# Nanobody variants against fmp46

The target was the putative mitochondrial redox protein fmp46 from Schizosaccharomyces.

Target sequence (possibly one domain): MFGLTTKRILTLFTKKRQTLVEQKLTEYMIAGEKTDNQMLHFKLQVETATPTLDQLNIMLSNIGKDKSDLLVAGATSIEDALTKYQHDNQLFRRPCLVDWDKGKVSPYSILLQTRDFSKLL

Starting nanobody, numbered sequentially along the chain: EVQLVESGGGVVQPGGSLRLSCVASRITVSEYPMAWYRQTPGNQRDWLATIYINGGTDYADSVKGRFTVSRDNAKNTVYLQMNSLRPEDTALYYCRDELYDYWGQGTLVTVSS

Predicted complex (target, then binder):
């Protein structure tokens, strides 16, 4: 289809100093971005900074209010998560994969379930 | 603060076995990937084994078939069962939280006749 390919945007929030499992996940995602498979057509942003407040608010809304703890450690609500994060942004749980176009948020507990990352894409 | 405490190291003959333990506090071992590393003097820490959140495991080629990582969630403890030990397995062994990068103090394993 002429001129119809629009890459969806994925952001992988990860640490600057990655653990080995984070490195393996990151390498898998980079390899997926480079494939010519149109079913896996995406642009990957590997982000070592924690999200902006606007980004975090979108992520919290998309994951659901009952799952705020999966994004910000100890959070009991969206409002509590934002408050805790502003006090200490290291409470943000990484890795976290966000598909901004679909509004899909995959927290660490999903991303690091197994060594087989093939189910994430 | 998070603490990881390794134990079970000691002196063992070649071909022998040891079981290392890593007791965690202030984190739950089943909520994070947990790993074992070892270090010899003058070298970087070498990865050995990882246990993932669902209990699946992965091993370095040098220990595959001889070492087994496991956990007991009720005791908040990760184990490394080491069989068929060789002199080159002599090292300081570390437990690591592979998400937040917490390390234990290490437990020494010496394989010597």
């Amino acid at each position: 289809m002429f001129g119809l390919t629009t890459k969806r945007i994925l952001t992988l929030f990860t640490k600057k100093r990655q653990t080995l499992v984070e490195q393996k996940l990151t390498e898998y995602m980079i390899a997926g971005e480079k494939t010519d498979n149109q079913m896996l057509h995406f642009k990957l942003q590997v982000e070592t900074a924690t999200p902006t407040l606007d980004q975090l608010n979108i992520m919290l809304s998309n994951i659901g209010k009952d799952k705020s703890d999966l994004l910000v450690a100890g959070a009991t609500s969206i409002e509590d998560a934002l408050t805790k994060y502003q006090h200490d942004n290291q409470l943000f749980r990484r890795p976290c994969l966000v598909d901004w176009d679909k509004g899909k948020v995959s927290p660490y507990s999903i991303l690091l379930q197994t060594r087989d990352f093939s189910k994430l894409l | 603060e998070v603490q990881l405490v390794e134990s079970g190291g000691g002196v063992v003959q070649p071909g022998g076995s040891l079981r290392l333990s890593c007791v965690a506090s202030r984190i739950t071992v089943s909520e994070y990937p947990m790993a074992w590393y070892r270090q010899t003097p003058g070298n970087q820490r070498d990865w050995l084994a990882t246990i993932y959140i669902n209990g699946g495991t992965d091993y370095a080629d040098s220990v595959k078939g001889r070492f087994t990582v496991s956990r007991d969630n009720a005791k908040n403890t990760v184990y490394l069962q080491m069989n068929s030990l060789r002199p080159e397995d002599t090292a300081l062994y570390y437990c690591r939280d592979e998400l937040y990068d917490y390390w234990g103090q290490g437990t020494l394993v010496t394989v010597s006749s």

All structures and effects on binding described here were computed predictions, not laboratory measurements.

Variant 1. Ile53→Pro/Asn54→Asp altered CDR2 of the starting binder, the first template. Ile53 had touched target Ser109, Leu112 and Gln113, while Asn54 lay against Gln113 and Thr114, hydrogen-bonding backbone to backbone with Gln113. The pair was predicted to be strongly advantageous and became the template. Pro53 lost Ser109, but Asp54 kept the earlier contacts and added a hydrogen bond to Thr114; binder Glu98 gained one to target Thr19. Proline may have stiffened the loop, although neither change was tested alone.

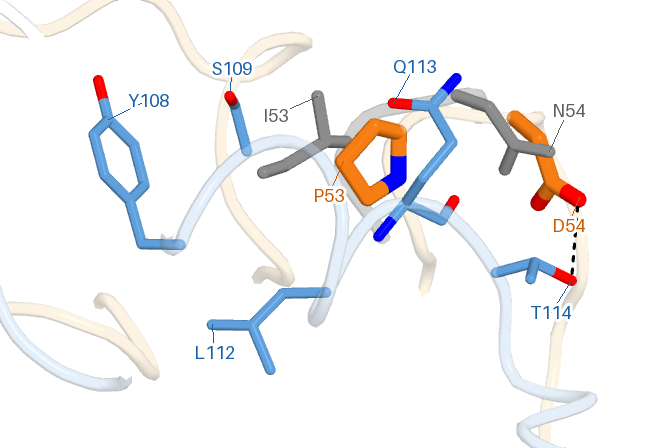
Ile53→Pro/Asn54→Asp near target Leu112, Gln113 and Thr114, with old side chains gray, new ones orange and target residues blue. Here and below, any dashes link polar atoms that lie close in one sampled model; the text counts only contacts that most of the models share.

Variant 2. Arg96→Tyr/Leu99→Phe changed CDR3, where Arg96 had rested on target Thr19, and Leu99 had touched Tyr108 and hydrogen-bonded through its backbone to Lys15. The variant scored far below the template. Phe99 reached target Arg93 but lost Lys15, Tyr96 only grazed Thr19, and binder Glu98 lost backbone-mediated bonds to Thr19 and Leu20. The rings may have displaced the loop.

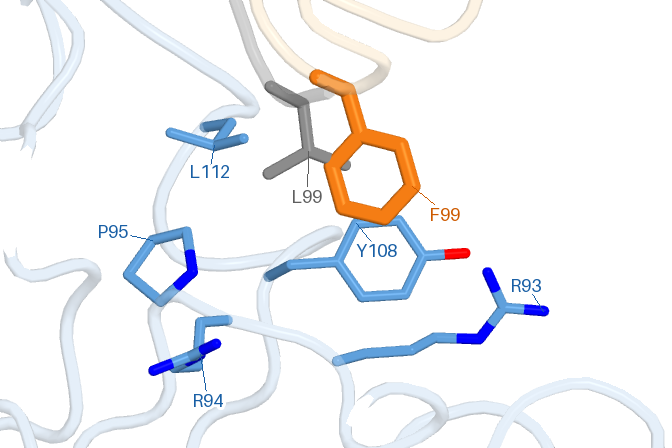
Leu99→Phe near target Arg93 and Tyr108.

Variant 3. Glu98→Arg/Tyr100→Phe replaced CDR3 residues that had hydrogen-bonded to the target, Glu98 to Thr19 and the Leu20 backbone, and Tyr100 to Arg93. The prediction was severely damaging, with no reliable placement of the binder. Arginine cannot accept hydrogen bonds as a carboxylate does, and phenylalanine lacks tyrosine's hydroxyl, so either loss could have mattered.

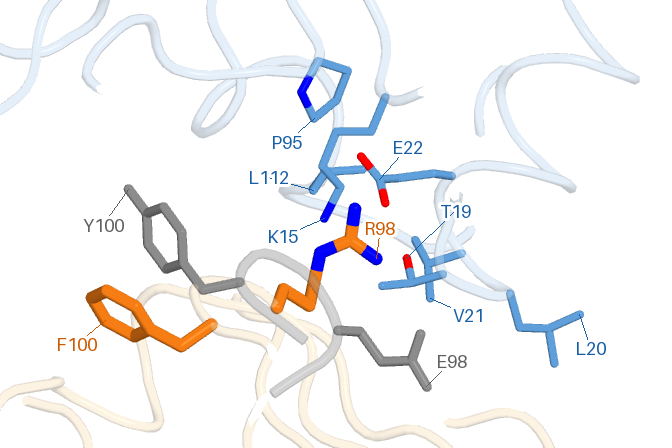
Glu98→Arg/Tyr100→Phe, overlaid on the template's pose, near target Thr19, Leu20 and Val21.

Variant 4. Glu31→Arg/Leu99→Gly combined a CDR1 position lacking steady target contact with the leucine facing target Lys15 and Tyr108. It scored far below the template, and its docking was uncertain. Glycine probably removed packing and loosened CDR3, though the charge reversal may also have contributed.

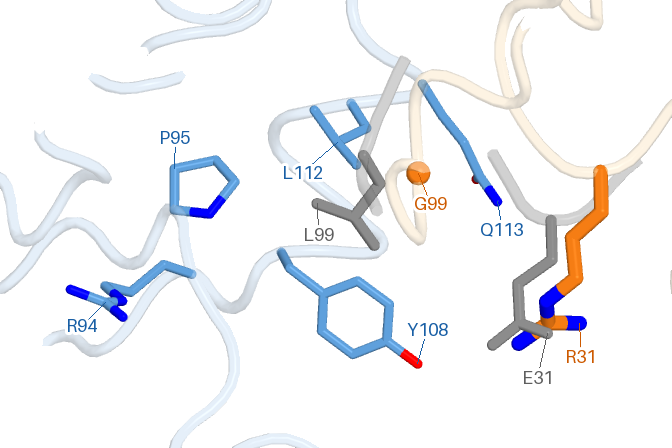
Glu31→Arg/Leu99→Gly near target Tyr108 and Leu112.

Variant 5. Asp54→Asn/Glu98→Leu involved the binder's hydrogen-bond partners for target Thr114 and Thr19, respectively. Together the changes were predicted to be very damaging, leaving no dependable pose. Asparagine had been compatible with the starting complex, which cast more suspicion on leucine, whose side chain cannot hydrogen-bond.

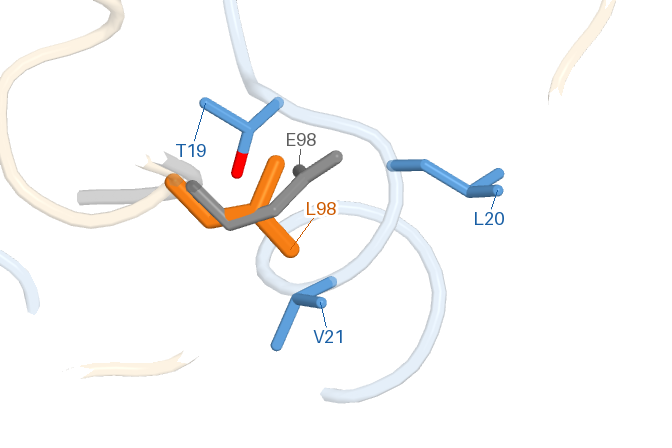
Glu98→Leu, overlaid on the template's pose, near target Thr19, Leu20 and Val21.

Variant 6. Tyr32→Arg/Asp58→Ser replaced a CDR1 ring lying against target Tyr108 and a CDR2 carboxylate paired with target Lys24. The result fell far below the template, and no trustworthy complex emerged. Serine could not keep the salt bridge, which was one plausible cause.

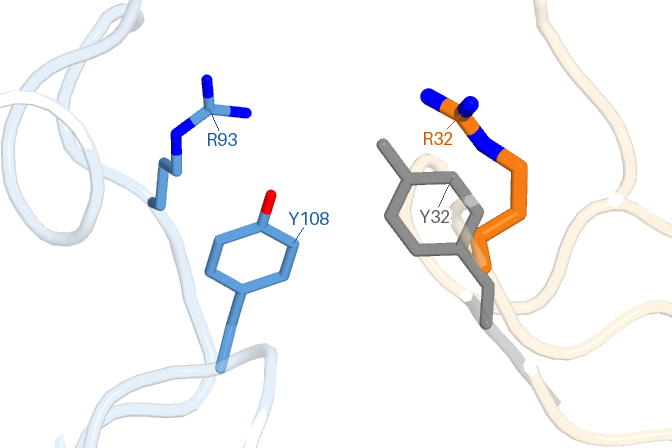
Tyr32→Arg near target Arg93 and Tyr108.

Variant 7. Gly56→Ser/Thr57→Glu lay in CDR2 beside target Arg115, which Gly56 had only brushed and the Thr57 backbone had hydrogen-bonded. The variant scored above the template and replaced it. Ser56 nestled against Arg115 and hydrogen-bonded to its backbone, Glu57 kept the existing bond, and binder Asp58 gained a salt bridge to the same arginine. Closer engagement of Arg115 likely explained the gain.

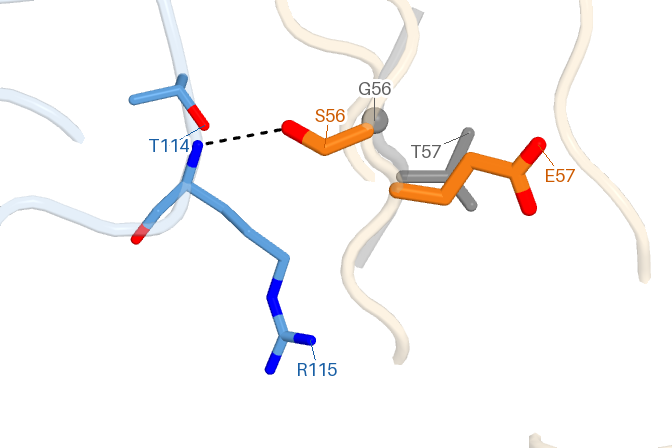
Gly56→Ser/Thr57→Glu beside target Thr114 and Arg115.

Variant 8. Ser56→Asp exchanged the serine bonded to the target Arg115 backbone for a short acid. This was predicted to be damaging. Asp56 still touched Arg115 but lost the hydrogen bond and formed no salt bridge, suggesting that a nearby positive charge was not enough to favor an acid.

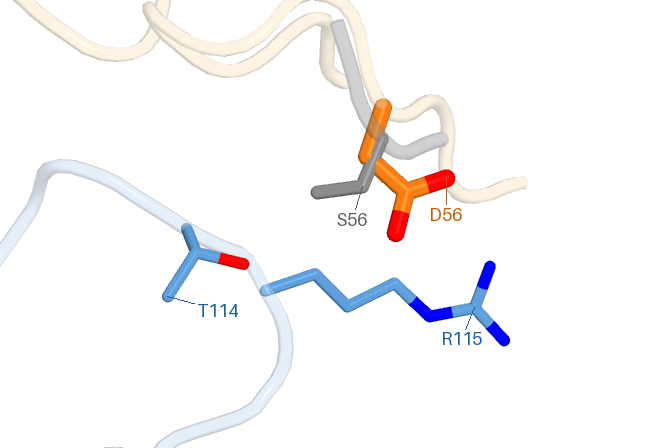
Ser56→Asp beside target Thr114 and Arg115.

Variant 9. Ser56→Trp put a large ring at the same contact with target Arg115. It scored far below the template. The binder could not be placed with confidence, perhaps because the site was too cramped for an indole.

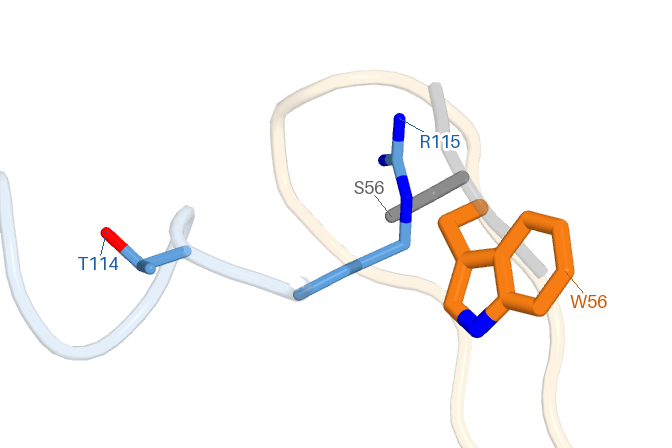
Ser56→Trp beside target Thr114 and Arg115.

Variant 10. Asp58→Trp/Arg96→His altered the binder's salt bridges to target Lys24 and Arg115 and its packing on Thr19. Heavy damage was predicted, with no settled pose. Bulk in place of a charge-matched aspartate was a likely cause, but the histidine's share was unknown.

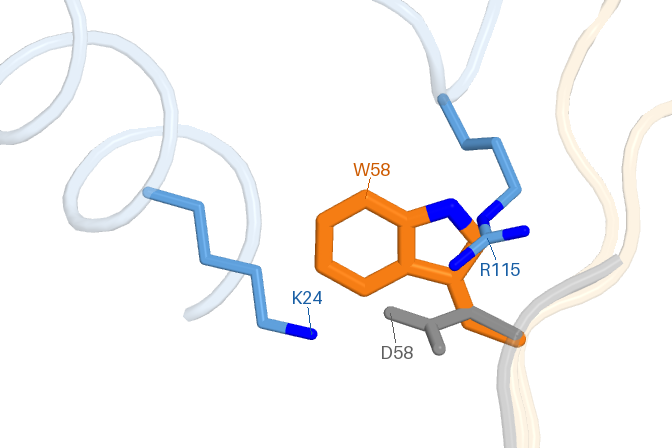
Asp58→Trp, overlaid on the template's pose, near target Lys24 and Arg115.

Variant 11. Ser56→Gly/Asp101→Glu removed the side chain at target Arg115 and lengthened a CDR3 acid that had touched target Thr19. The pair scored far below the template. Glu101 formed a salt bridge with target Lys15 but approached the like-charged Glu22. Gly56 lost the serine's hydrogen bond, binder Asp58 lost its bridge to Arg115, and binder Arg96 and Glu98 no longer packed against Thr19. These costs apparently outweighed the new ion pair.

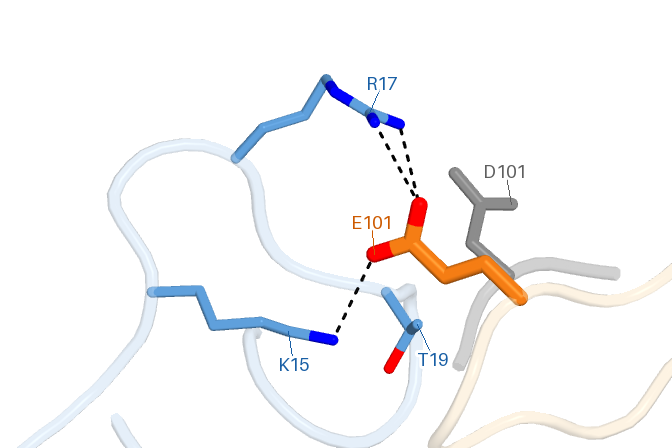
Asp101→Glu near target Lys15, Arg17 and Thr19.

Variant 12. Tyr52→Leu/Tyr100→Asp replaced a CDR2 ring spanning target Val21, Gln113, Thr114 and Arg115, along with the CDR3 partner of target Arg93. The changes were predicted to be highly damaging, and the binding geometry was unresolved. Leucine may have covered too little of that broad surface, or aspartate may have been too short to reach Arg93.

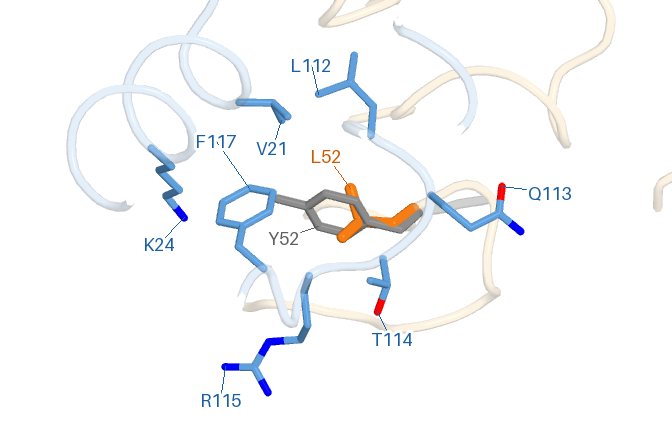
Tyr52→Leu, overlaid on the template's pose, near target Val21, Gln113, Thr114 and Arg115.

Variant 13. Ser56→Glu placed a longer acid where serine had bonded to target Arg115. Its score was far below the template's. Yet Glu56 kept the serine's contacts and added a hydrogen bond to target Thr114, so the contacts did not explain the result.

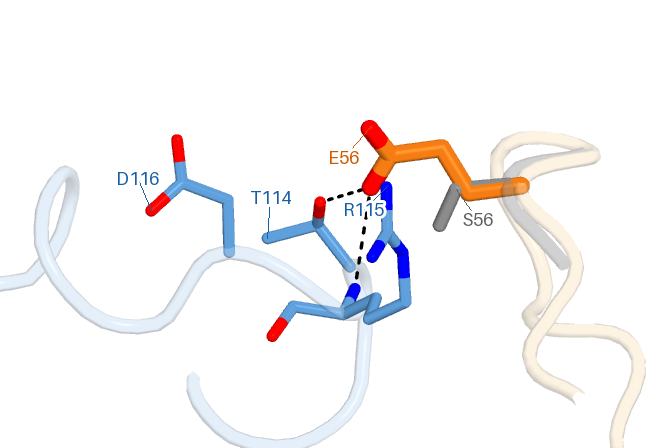
Ser56→Glu near target Thr114, Arg115 and Asp116.

Variant 14. Asp54→Tyr/Leu99→Tyr introduced rings at the CDR2 contact with target Gln113 and Thr114 and the CDR3 contact with target Lys15 and Tyr108. This was predicted to be very damaging, and no credible pose resulted. Either ring could have crowded a backbone hydrogen bond.

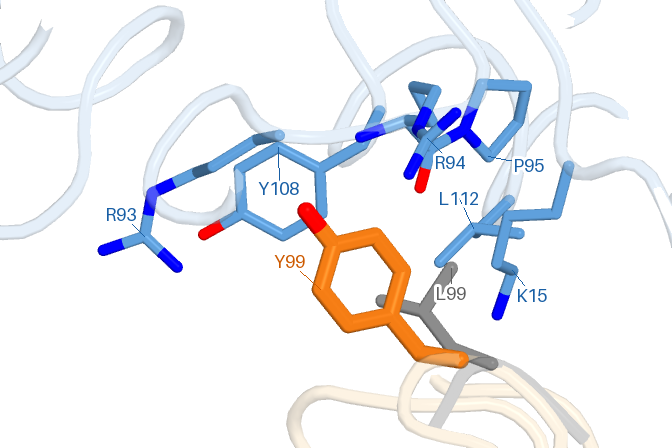
Leu99→Tyr near target Lys15, Arg93 and Tyr108.

Variant 15. Tyr32→Arg/Leu99→Glu put charges on binder positions that had both packed against target Tyr108. The variant scored far below the template and had no well-defined placement. Charged groups may have suited this aromatic patch poorly, though their effects were not separable.

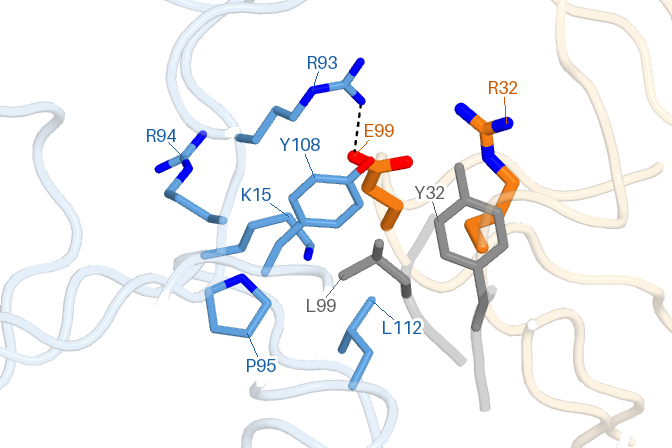
Tyr32→Arg/Leu99→Glu near target Arg93 and Tyr108.

Variant 16. Tyr32→Ile exchanged the CDR1 ring on target Tyr108 for a branched aliphatic side chain. The change was predicted to be advantageous and was carried into the template. Ile32 made no steady target contact, so the ring's packing appeared dispensable, but the contacts offered no reason for the gain.

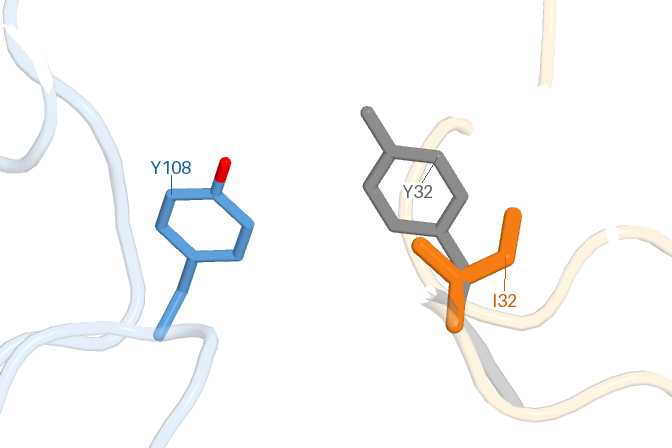
Tyr32→Ile near target Tyr108.

Variant 17. Ser56→His/Leu99→Lys changed the binder residues at target Arg115 and at Lys15 and Tyr108. It scored far below the template, without a reliable pose. Histidine may have been too large, and lysine may have been repelled by target Lys15 or Arg93.

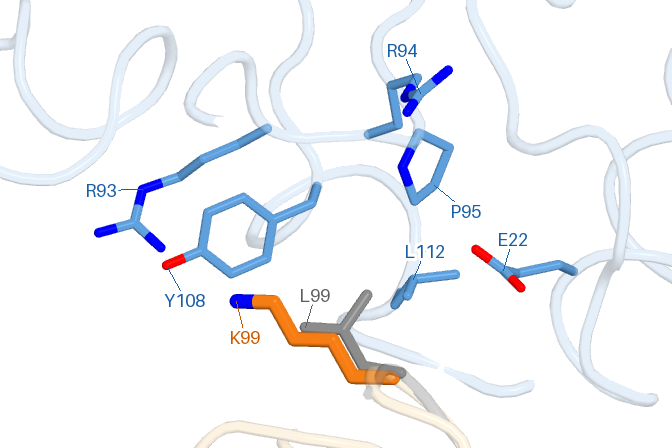
Leu99→Lys, overlaid on the template's pose, near target Arg93, Arg94 and Tyr108.

The best design was variant 16, carrying Tyr32→Ile/Ile53→Pro/Asn54→Asp/Gly56→Ser/Thr57→Glu. It scored far above the starting nanobody and had a confidently predicted interface.

Final sequence: EVQLVESGGGVVQPGGSLRLSCVASRITVSEIPMAWYRQTPGNQRDWLATIYPDGSEDYADSVKGRFTVSRDNAKNTVYLQMNSLRPEDTALYYCRDELYDYWGQGTLVTVSS

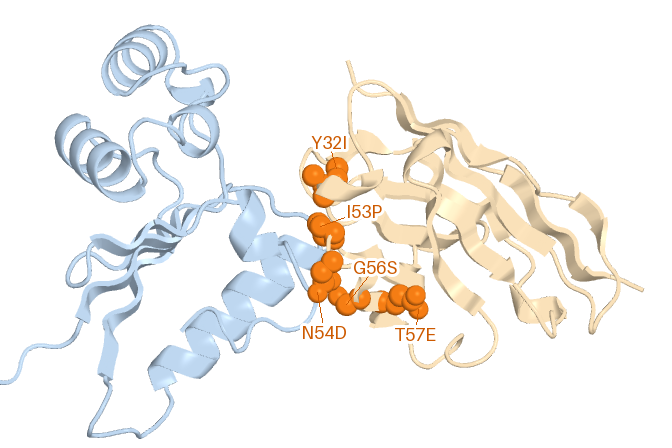
The final complex, with the target pale blue, the binder pale orange and side chains that differ from the start as orange spheres.

The predictions favored a binder whose CDR2 followed target residues 112–115: aromatic Tyr52 across the surface, compact Pro53 against Leu112, Asp54 bonded to Gln113 and Thr114, and Ser56 and the Glu57 backbone bonded to Arg115. Acidic Asp58 paired with target Lys24. Binder Pro33 and framework Trp47 supplied nonpolar packing on target Val21 and Leu20, respectively.

In CDR3, the predictions favored keeping the Glu98 carboxylate against the target's Thr19–Val21 segment, Arg96 and Asp101 beside Thr19, and aliphatic Leu99 at Tyr108 with its backbone bonded to Lys15.

Single changes supported isoleucine over tyrosine at binder position 32, and small, neutral serine over acids or tryptophan at 56. Replacing Tyr52, Asp54, Asp58, Arg96, Glu98, Leu99, Tyr100 or Asp101 was also disfavored, though only in paired changes that left individual blame uncertain. An added hydrogen bond or salt bridge did not by itself ensure better predicted binding.